# Side-chain swaps in an antibody Fv against a putative pterin-4-alpha-carbinolamine dehydratase

The target, a putative bacterial pterin-4-alpha-carbinolamine dehydratase: MSSLSSENCVEMTSGAKLCPTDEAKSYKGEIPDWHIIFDGMEKLERTFEFDSFAKALEFTNKIGDEAENQGHHPKLITEWGKTTVTWWTHFLGGLHKNDFIMAARTDSLAEKKSC

The starting Fv, with heavy and light chains each numbered sequentially: VH: EVQLVESGGGLVQPGGSLRLSCAASGFTSDGDAMNWVRQAPGKGLEWVGEIVLYQGRVTTHYAESVKGRFTISRDDSKNSLYLQMNSLKTEDTAVYYCARVDFVFDSSGFDVYGKIPWGQGTTVTVSS VL: DIVMTQTPLSLSVTPGQPASISCKSSQSLLDSLGINYLNWVLQKPGQSPQRLIYEASNRDSGVPDRFSGSGSGTDFTLKISRVEAEDVGVYYCMQDDEFWTFGQGTKLEIK

Folding the sequences together gives this model.
Amino acid sequence: MSSLSSENCVEMTSGAKLCPTDEAKSYKGEIPDWHIIFDGMEKLERTFEFDSFAKALEFTNKIGDEAENQGHHPKLITEWGKTTVTWWTHFLGGLHKNDFIMAARTDSLAEKKSC
Amino acid sequence: EVQLVESGGGLVQPGGSLRLSCAASGFTSDGDAMNWVRQAPGKGLEWVGEIVLYQGRVTTHYAESVKGRFTISRDDSKNSLYLQMNSLKTEDTAVYYCARVDFVFDSSGFDVYGKIPWGQGTTVTVSS
Amino acid sequence: DIVMTQTPLSLSVTPGQPASISCKSSQSLLDSLGINYLNWVLQKPGQSPQRLIYEASNRDSGVPDRFSGSGSGTDFTLKISRVEAEDVGVYYCMQDDEFWTFGQGTKLEIK
């Protein structure tokens, strides 16, 4: 797994800044299945697929717990057989390192096979 | 339009305590930053500290000259920002302002508010 | 801590003449996105401070176009092309890259 998935989100200060382009490219390389989309601002998005709604919802709840633990929260859309996860930092109008950290942590949660 | 009103200034002896208030129109739970700035008589502006709220988490930071003596807090139910000042010194004599930093911008990254609103100030005098 | 140094500290100007104020920071205020975290703030007599310029060169709404900011990195300038009586006050540069730090202020007076 990427080194990002072991990092913790940082607290927001008035000096928090959007992720620099060079750093964003490096971080994006650790989360290759995520797409940078534009929806009012740049966001990271990935859809995960499952064999049932129940499994998609279980994954959604795992992400929710991680978001509460890290203090950074996503948009979650759960449908039959899939969960779409979107990370961005509205506070800054785009992507912060925390978004890449949480995307990597989300990937790690998807790879775990526990009840 | 954001409006800020400071209050709670007054005369206090060295070593004493005082709590300043800043009434603000509308704090947001999604993101907000407030600053305290002071101005000693005949002197320039000096940053005192900040309080940032982001997604339910609150952080504070202070200038070295006040760290350990001053505490910034907020009460969202009252739309108020506070500056608790303890162990006051004569060099803390100043007009105290609160100022809001708005974290709002459009998809191009431009600041849609265009201003940082400041309060009118409240005067603190620390003398024997 | 970032130190902000203004020059001059005092300026006496005949109405209609230009004015220029310099601000130097102890470290670069330019980020990798090309944004300079440098503001100019005016405090008119008896009033609270108000921002004039943000990101080194952008005028706030309602600020007359005779005010212009320039510079990048560590060196910044505020220019007033034609000083008017209402421009009297103290001008501060302020960095907001890491918390806030103000310059000493430049007092502008009408001669």

Nothing was measured in a laboratory, and every structure and outcome below is a computed prediction.

1. Computationally, the design with leucine in place of light Asp97 bound far less favorably than the starting Fv, the first reference. In CDR-L3, the aspartate had made a salt bridge and a backbone hydrogen bond with target Lys17. Leucine is similar in size but uncharged, so the missing ion pair was the likely cause, although no reliable complex emerged to confirm this.

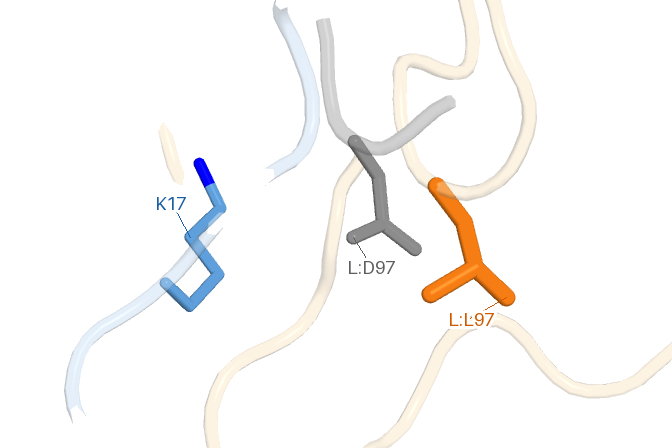
Leucine in place of light Asp97 beside target Lys17, with the old side chain gray, the new one orange and the target blue. In every panel, a dashed line is a polar contact in that particular model; the text goes by what most predictions agree on, which may be fewer bonds.

2. Arginine in place of heavy Asp30 registered a large drop in predicted affinity. This CDR-H1 aspartate had only grazed target His90, and the new design could not be placed with confidence. So faint a contact did not explain the loss, though reversing the charge may have disturbed the loop or its electrostatic surroundings.

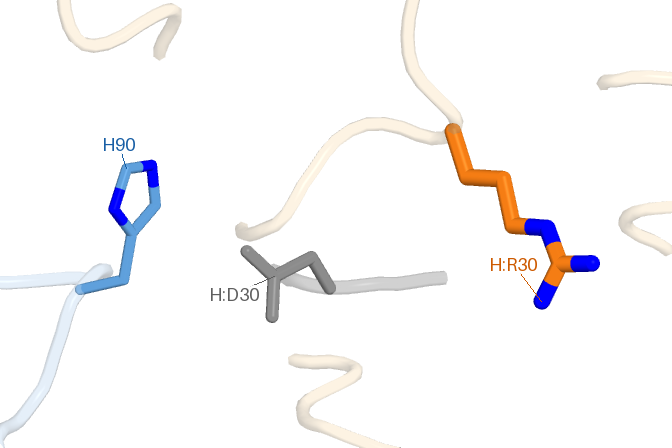
Arginine in place of heavy Asp30, laid onto the reference pose near target His90.

3. In terms of predicted binding, lysine in place of heavy Arg57 was a step backward from the reference. From CDR-H2, arginine had hydrogen-bonded to the backbone of target Asn69 and rested against Gly71; the lysine design's position was uncertain. Since both residues are positive, the reach and hydrogen-bonding geometry of arginine probably mattered beyond its charge.

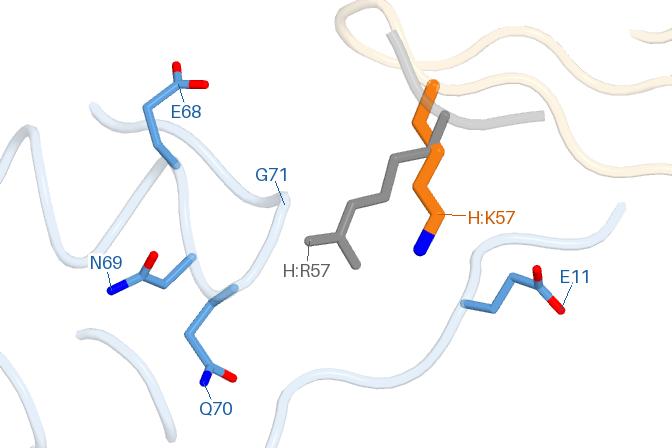
Lysine in place of heavy Arg57, with target Glu11 and Glu68 through Gly71.

4. The predicted consequence of phenylalanine in place of heavy Tyr54 was greatly weakened binding. This CDR-H2 tyrosine had nestled among target Met12, His72, Thr89 and Phe91 and hydrogen-bonded to His72. No dependable structure resulted, but the swap removed only the hydroxyl, which suggested that the site needed a polar tip as well as a ring.

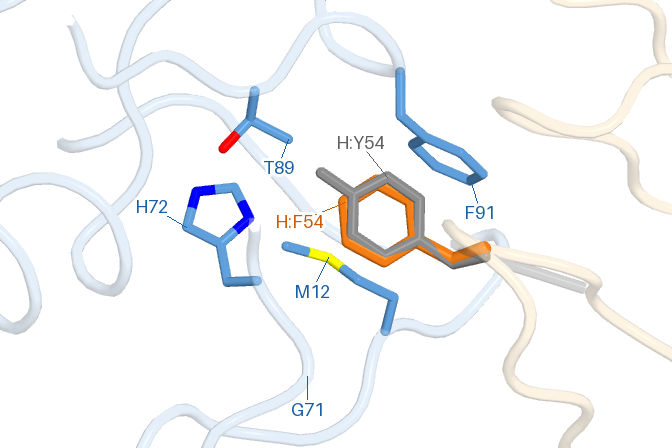
Phenylalanine in place of heavy Tyr54, among target Met12, His72, Thr89 and Phe91.

5. With glycine in place of heavy Ser107, modelled affinity held about steady. The CDR-H3 serine had no persistent contact, and glycine merely brushed target Gly40, so there was apparently little to lose or gain. The swap was not kept.

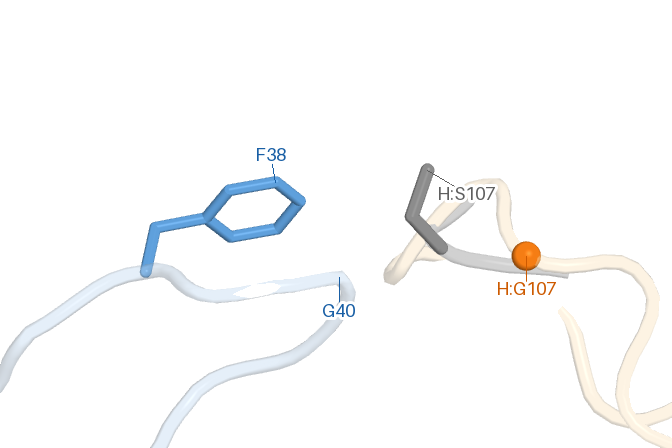
Glycine in place of heavy Ser107, near target Phe38 and Gly40.

6. The design carrying tryptophan in place of light Asp97 was computed to bind less favorably than the reference. Its arrangement on the target was unresolved. An indole ring can lie against a lysine, which might explain a milder loss than with leucine, but neither can reproduce the salt bridge to target Lys17.

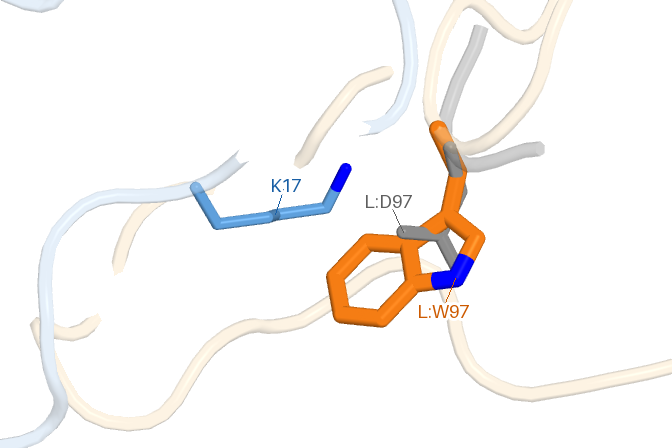
Tryptophan in place of light Asp97, beside target Lys17.

7. Alanine in place of heavy Gly31, tryptophan in place of heavy Tyr54 and methionine in place of light Asp97 together sent predicted affinity sharply down. Gly31 had made no lasting contact, but the other swaps removed the hydroxyl facing target His72 and the charge facing target Lys17. Either loss could have contributed; with the swaps combined and no trustworthy complex, none could be singled out.

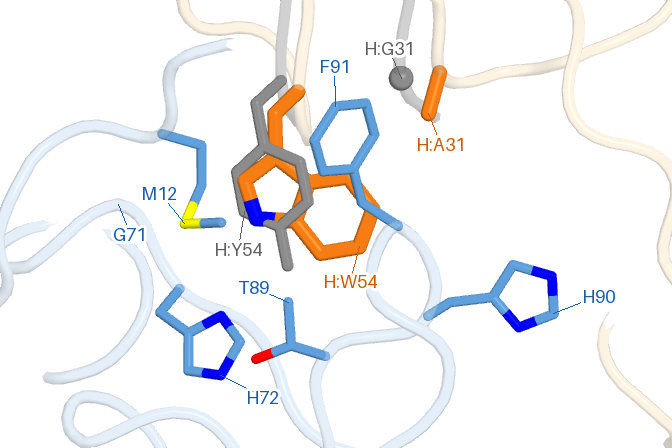
Tryptophan in place of heavy Tyr54 and alanine in place of heavy Gly31, with target Met12, His72, His90 and Phe91.

8. For modelled binding, leucine in place of heavy Glu50, tyrosine in place of heavy Phe105 and valine in place of heavy Asp106 were a long step backward. Glu50 had hydrogen-bonded to target Ser14, Phe105 had lain against target Phe91, Leu92 and Gly93, and Asp106 had skimmed target Gly40. Losing a hydrogen bond or adding a hydroxyl to a nonpolar contact might have hurt, but the new contacts could not be established.

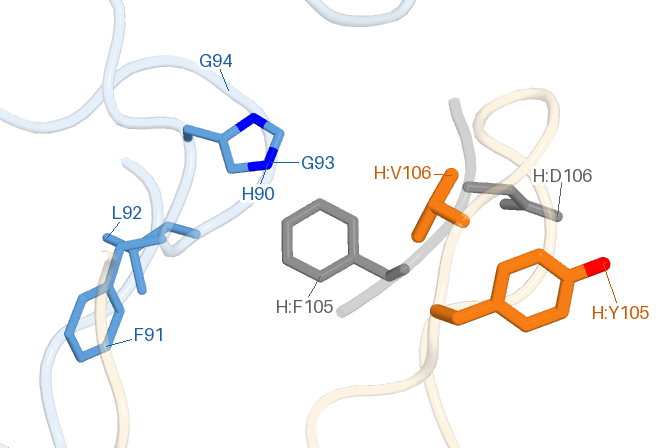
Tyrosine in place of heavy Phe105 and valine in place of heavy Asp106, laid onto the reference pose by target His90 through Gly94.

9. Histidine in place of heavy Phe110, with lysine in place of heavy Gly114, resulted in stronger predicted binding. Neither original CDR-H3 residue had engaged the target consistently. Lys114 now hydrogen-bonded to the backbone of target Ser14, while His110 just reached target Phe38. Heavy Ala33 also met target Ser14, and heavy His61 left target Thr13. The new hydrogen bond was a plausible contributor, though neither swap was tested alone. This design became the reference.

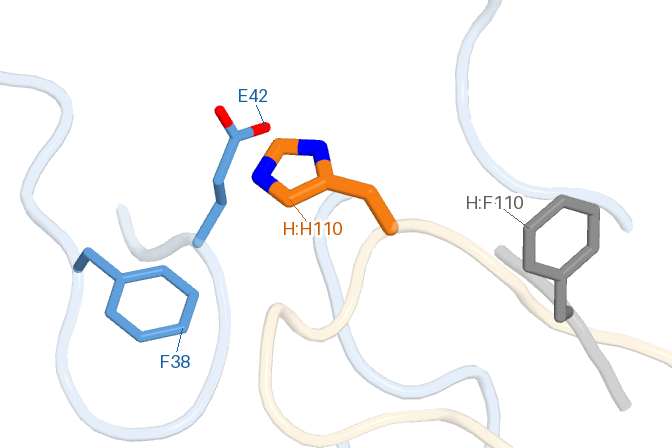
Histidine in place of heavy Phe110 near target Phe38 and Glu42, with the earlier binder laid onto the new pose.

10. With histidine in place of heavy Glu50 and tryptophan in place of light Ser32, expected affinity fell steeply. Glu50 had hydrogen-bonded to target Ser14, including its backbone, and Ser32 in CDR-L1 had lightly touched target Pro20 and Glu23. Broken hydrogen bonds or crowding by the indole were both possible, and no clear binding arrangement emerged to distinguish them.

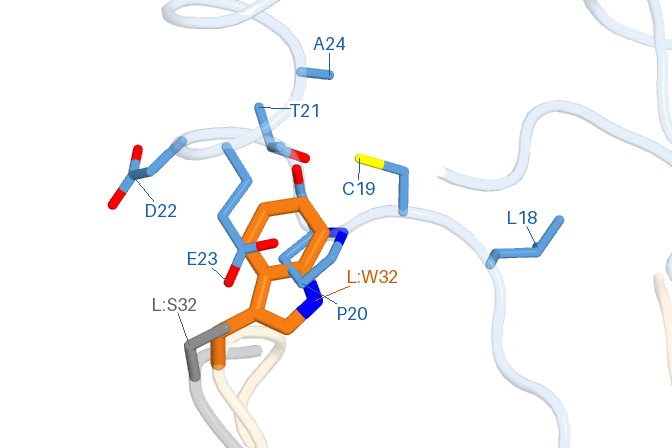
Tryptophan in place of light Ser32, laid onto the reference pose beside target Leu18 through Ala24.

11. Computationally, the design with tyrosine in place of heavy His110 bound less well than the reference. A glancing contact with target Phe38 gave way to one with Gly40, and heavy Lys114 lost its hydrogen bond to target Ser14. The larger ring may have shifted CDR-H3, costing a contact elsewhere in the loop.

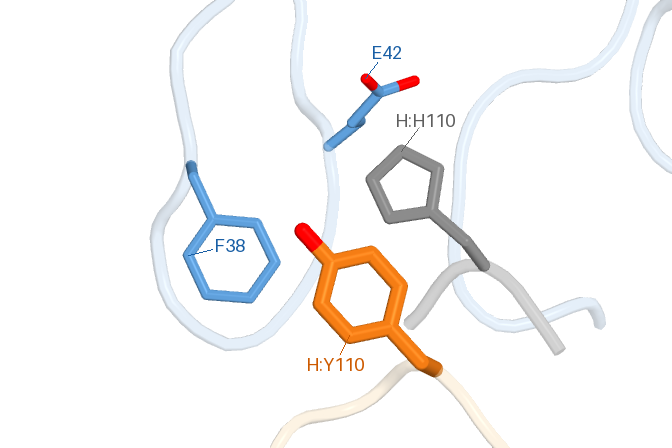
Tyrosine in place of heavy His110, near target Phe38 and Glu42.

12. Histidine in place of heavy Thr59, asparagine in place of heavy His110 and glutamine in place of light Trp100 registered a rise in predicted affinity. Thr59 had touched only target Glu11, whereas His59 also lay against target Met12 and hydrogen-bonded to its backbone. The other swaps gave up marginal contacts with target Phe38 and Ser14. Heavy His61 gained a hydrogen bond to target Glu11 and contact with Thr13, while heavy Val52, Tyr54 and Phe103 each lost some packing. A closer fit along this target loop may have outweighed those losses, but credit belonged to the whole set, which passed into the new reference.

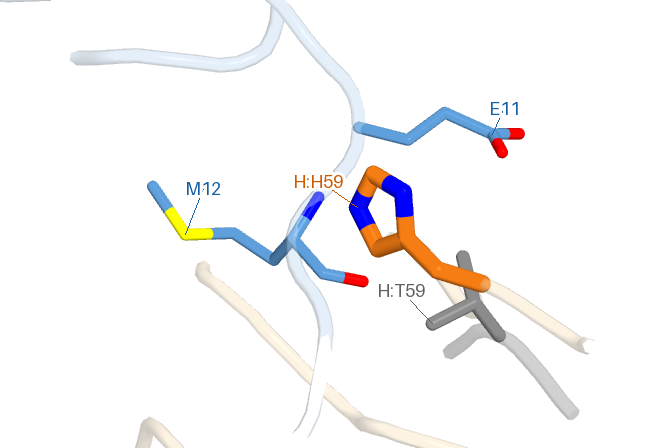
Histidine in place of heavy Thr59, with target Glu11 and Met12.

13. In terms of computed binding, serine in place of heavy Arg57 was a setback. Arginine had hydrogen-bonded to the backbones of target Glu68 and Asn69 and leaned on Gly71; serine, presumably too short, held no contact. Heavy His59 also lost its hydrogen bond to target Met12. As with lysine, the result pointed to a need for the far-reaching guanidinium group.

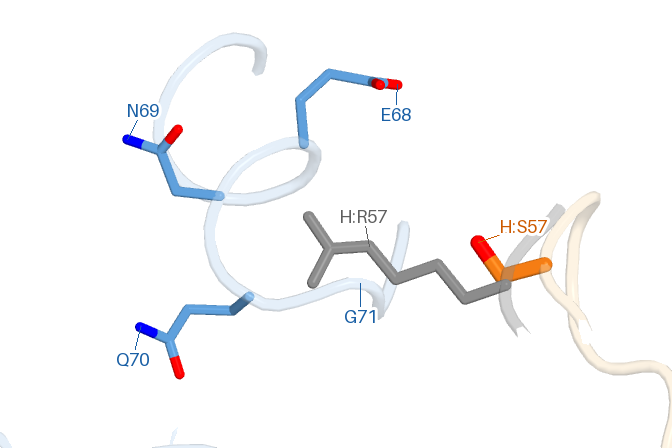
Serine in place of heavy Arg57, with target Glu68 through Gly71.

14. The modelled consequence of phenylalanine in place of heavy Gly31 was greatly strengthened binding. Glycine had scarcely reached target Phe91, whereas the ring settled against Met12, Thr13 and Phe91, probably filling a partly nonpolar gap. Heavy Val101 and Phe103 replaced heavy Ala33 and Glu50 in packing against target Ser14, and Phe103 regained target Phe91. Heavy His59 lost its hydrogen bond to target Met12, so that bond appeared dispensable. This design became the reference.

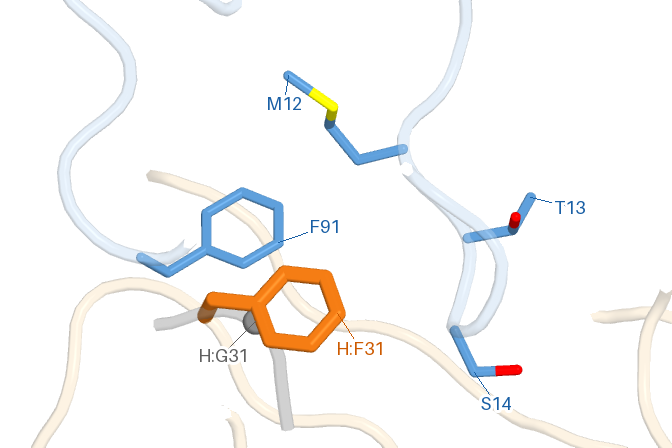
Phenylalanine in place of heavy Gly31, with target Met12, Thr13, Ser14 and Phe91.

15. With isoleucine in place of heavy Val52 and leucine in place of heavy Phe103, predicted affinity dropped far below that of the reference. Isoleucine extended valine's contact with target Thr13 to Met12 and Ser14, but leucine kept none of the ring's contacts with target Ser14, Phe91 and Leu92. Heavy Phe31 also parted from target Thr13, and heavy Phe105 from target Met41. The missing ring was a plausible cause, though crowding by isoleucine could not be excluded.

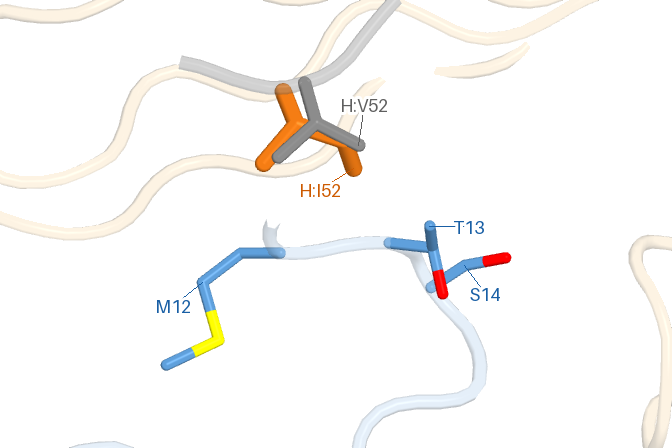
Isoleucine in place of heavy Val52, with target Met12, Thr13 and Ser14.

16. The design carrying aspartate in place of heavy Asn110 was computed to bind comparably to the reference. Asparagine had only skirted target Phe38 and Gly40, and aspartate made no regular contact, so this peripheral position seemed to tolerate the charge. Asparagine was retained.

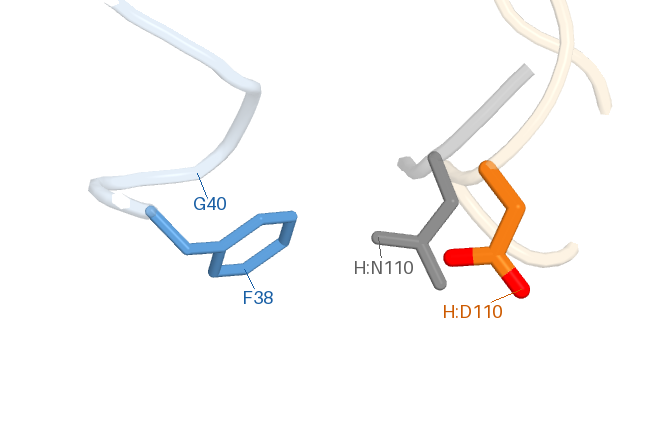
Aspartate in place of heavy Asn110, near target Phe38 and Gly40.

Design 14 ranked best overall, with a confidently modelled interface and far better predicted binding than the starting Fv. It carried heavy Phe31, His59, Asn110 and Lys114, together with light Gln100.

Its sequence: VH: EVQLVESGGGLVQPGGSLRLSCAASGFTSDFDAMNWVRQAPGKGLEWVGEIVLYQGRVHTHYAESVKGRFTISRDDSKNSLYLQMNSLKTEDTAVYYCARVDFVFDSSGNDVYKKIPWGQGTTVTVSS VL: DIVMTQTPLSLSVTPGQPASISCKSSQSLLDSLGINYLNWVLQKPGQSPQRLIYEASNRDSGVPDRFSGSGSGTDFTLKISRVEAEDVGVYYCMQDDEFQTFGQGTKLEIK

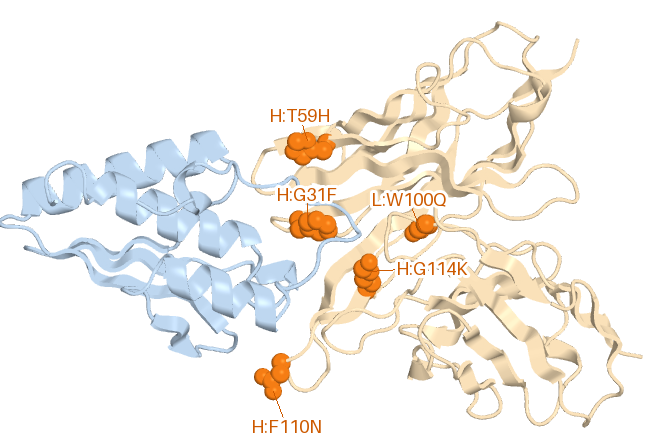
The whole final complex, with the target pale blue, the binder pale orange and side chains that differ from the start as orange spheres.

The predictions favored a binder that covered target Met12, Thr13 and the surface around Phe91 with aromatic rings. Heavy Phe31 had the clearest support, alongside heavy Tyr54 with its hydroxyl for target His72. Heavy Phe103 and Phe105 completed this cover, although they were changed only in combination with other swaps.

Around the rings, the predictions favored specific polar partners: aspartate at light 97 for target Lys17, and arginine at heavy 57 for the backbone of target Glu68 and Asn69. Combined swaps gave less direct support to heavy Glu50 and Lys114 for target Ser14, and to heavy His59, which joined heavy His61 in hydrogen-bonding to target Glu11. Heavy 107 tolerated glycine, and heavy 110 accepted either asparagine or aspartate.

The changes to avoid, by these predictions, were hydrophobic residues at light 97, loss of the hydroxyl at heavy 54, lysine or serine at heavy 57, arginine at heavy 30 and tyrosine at heavy 110.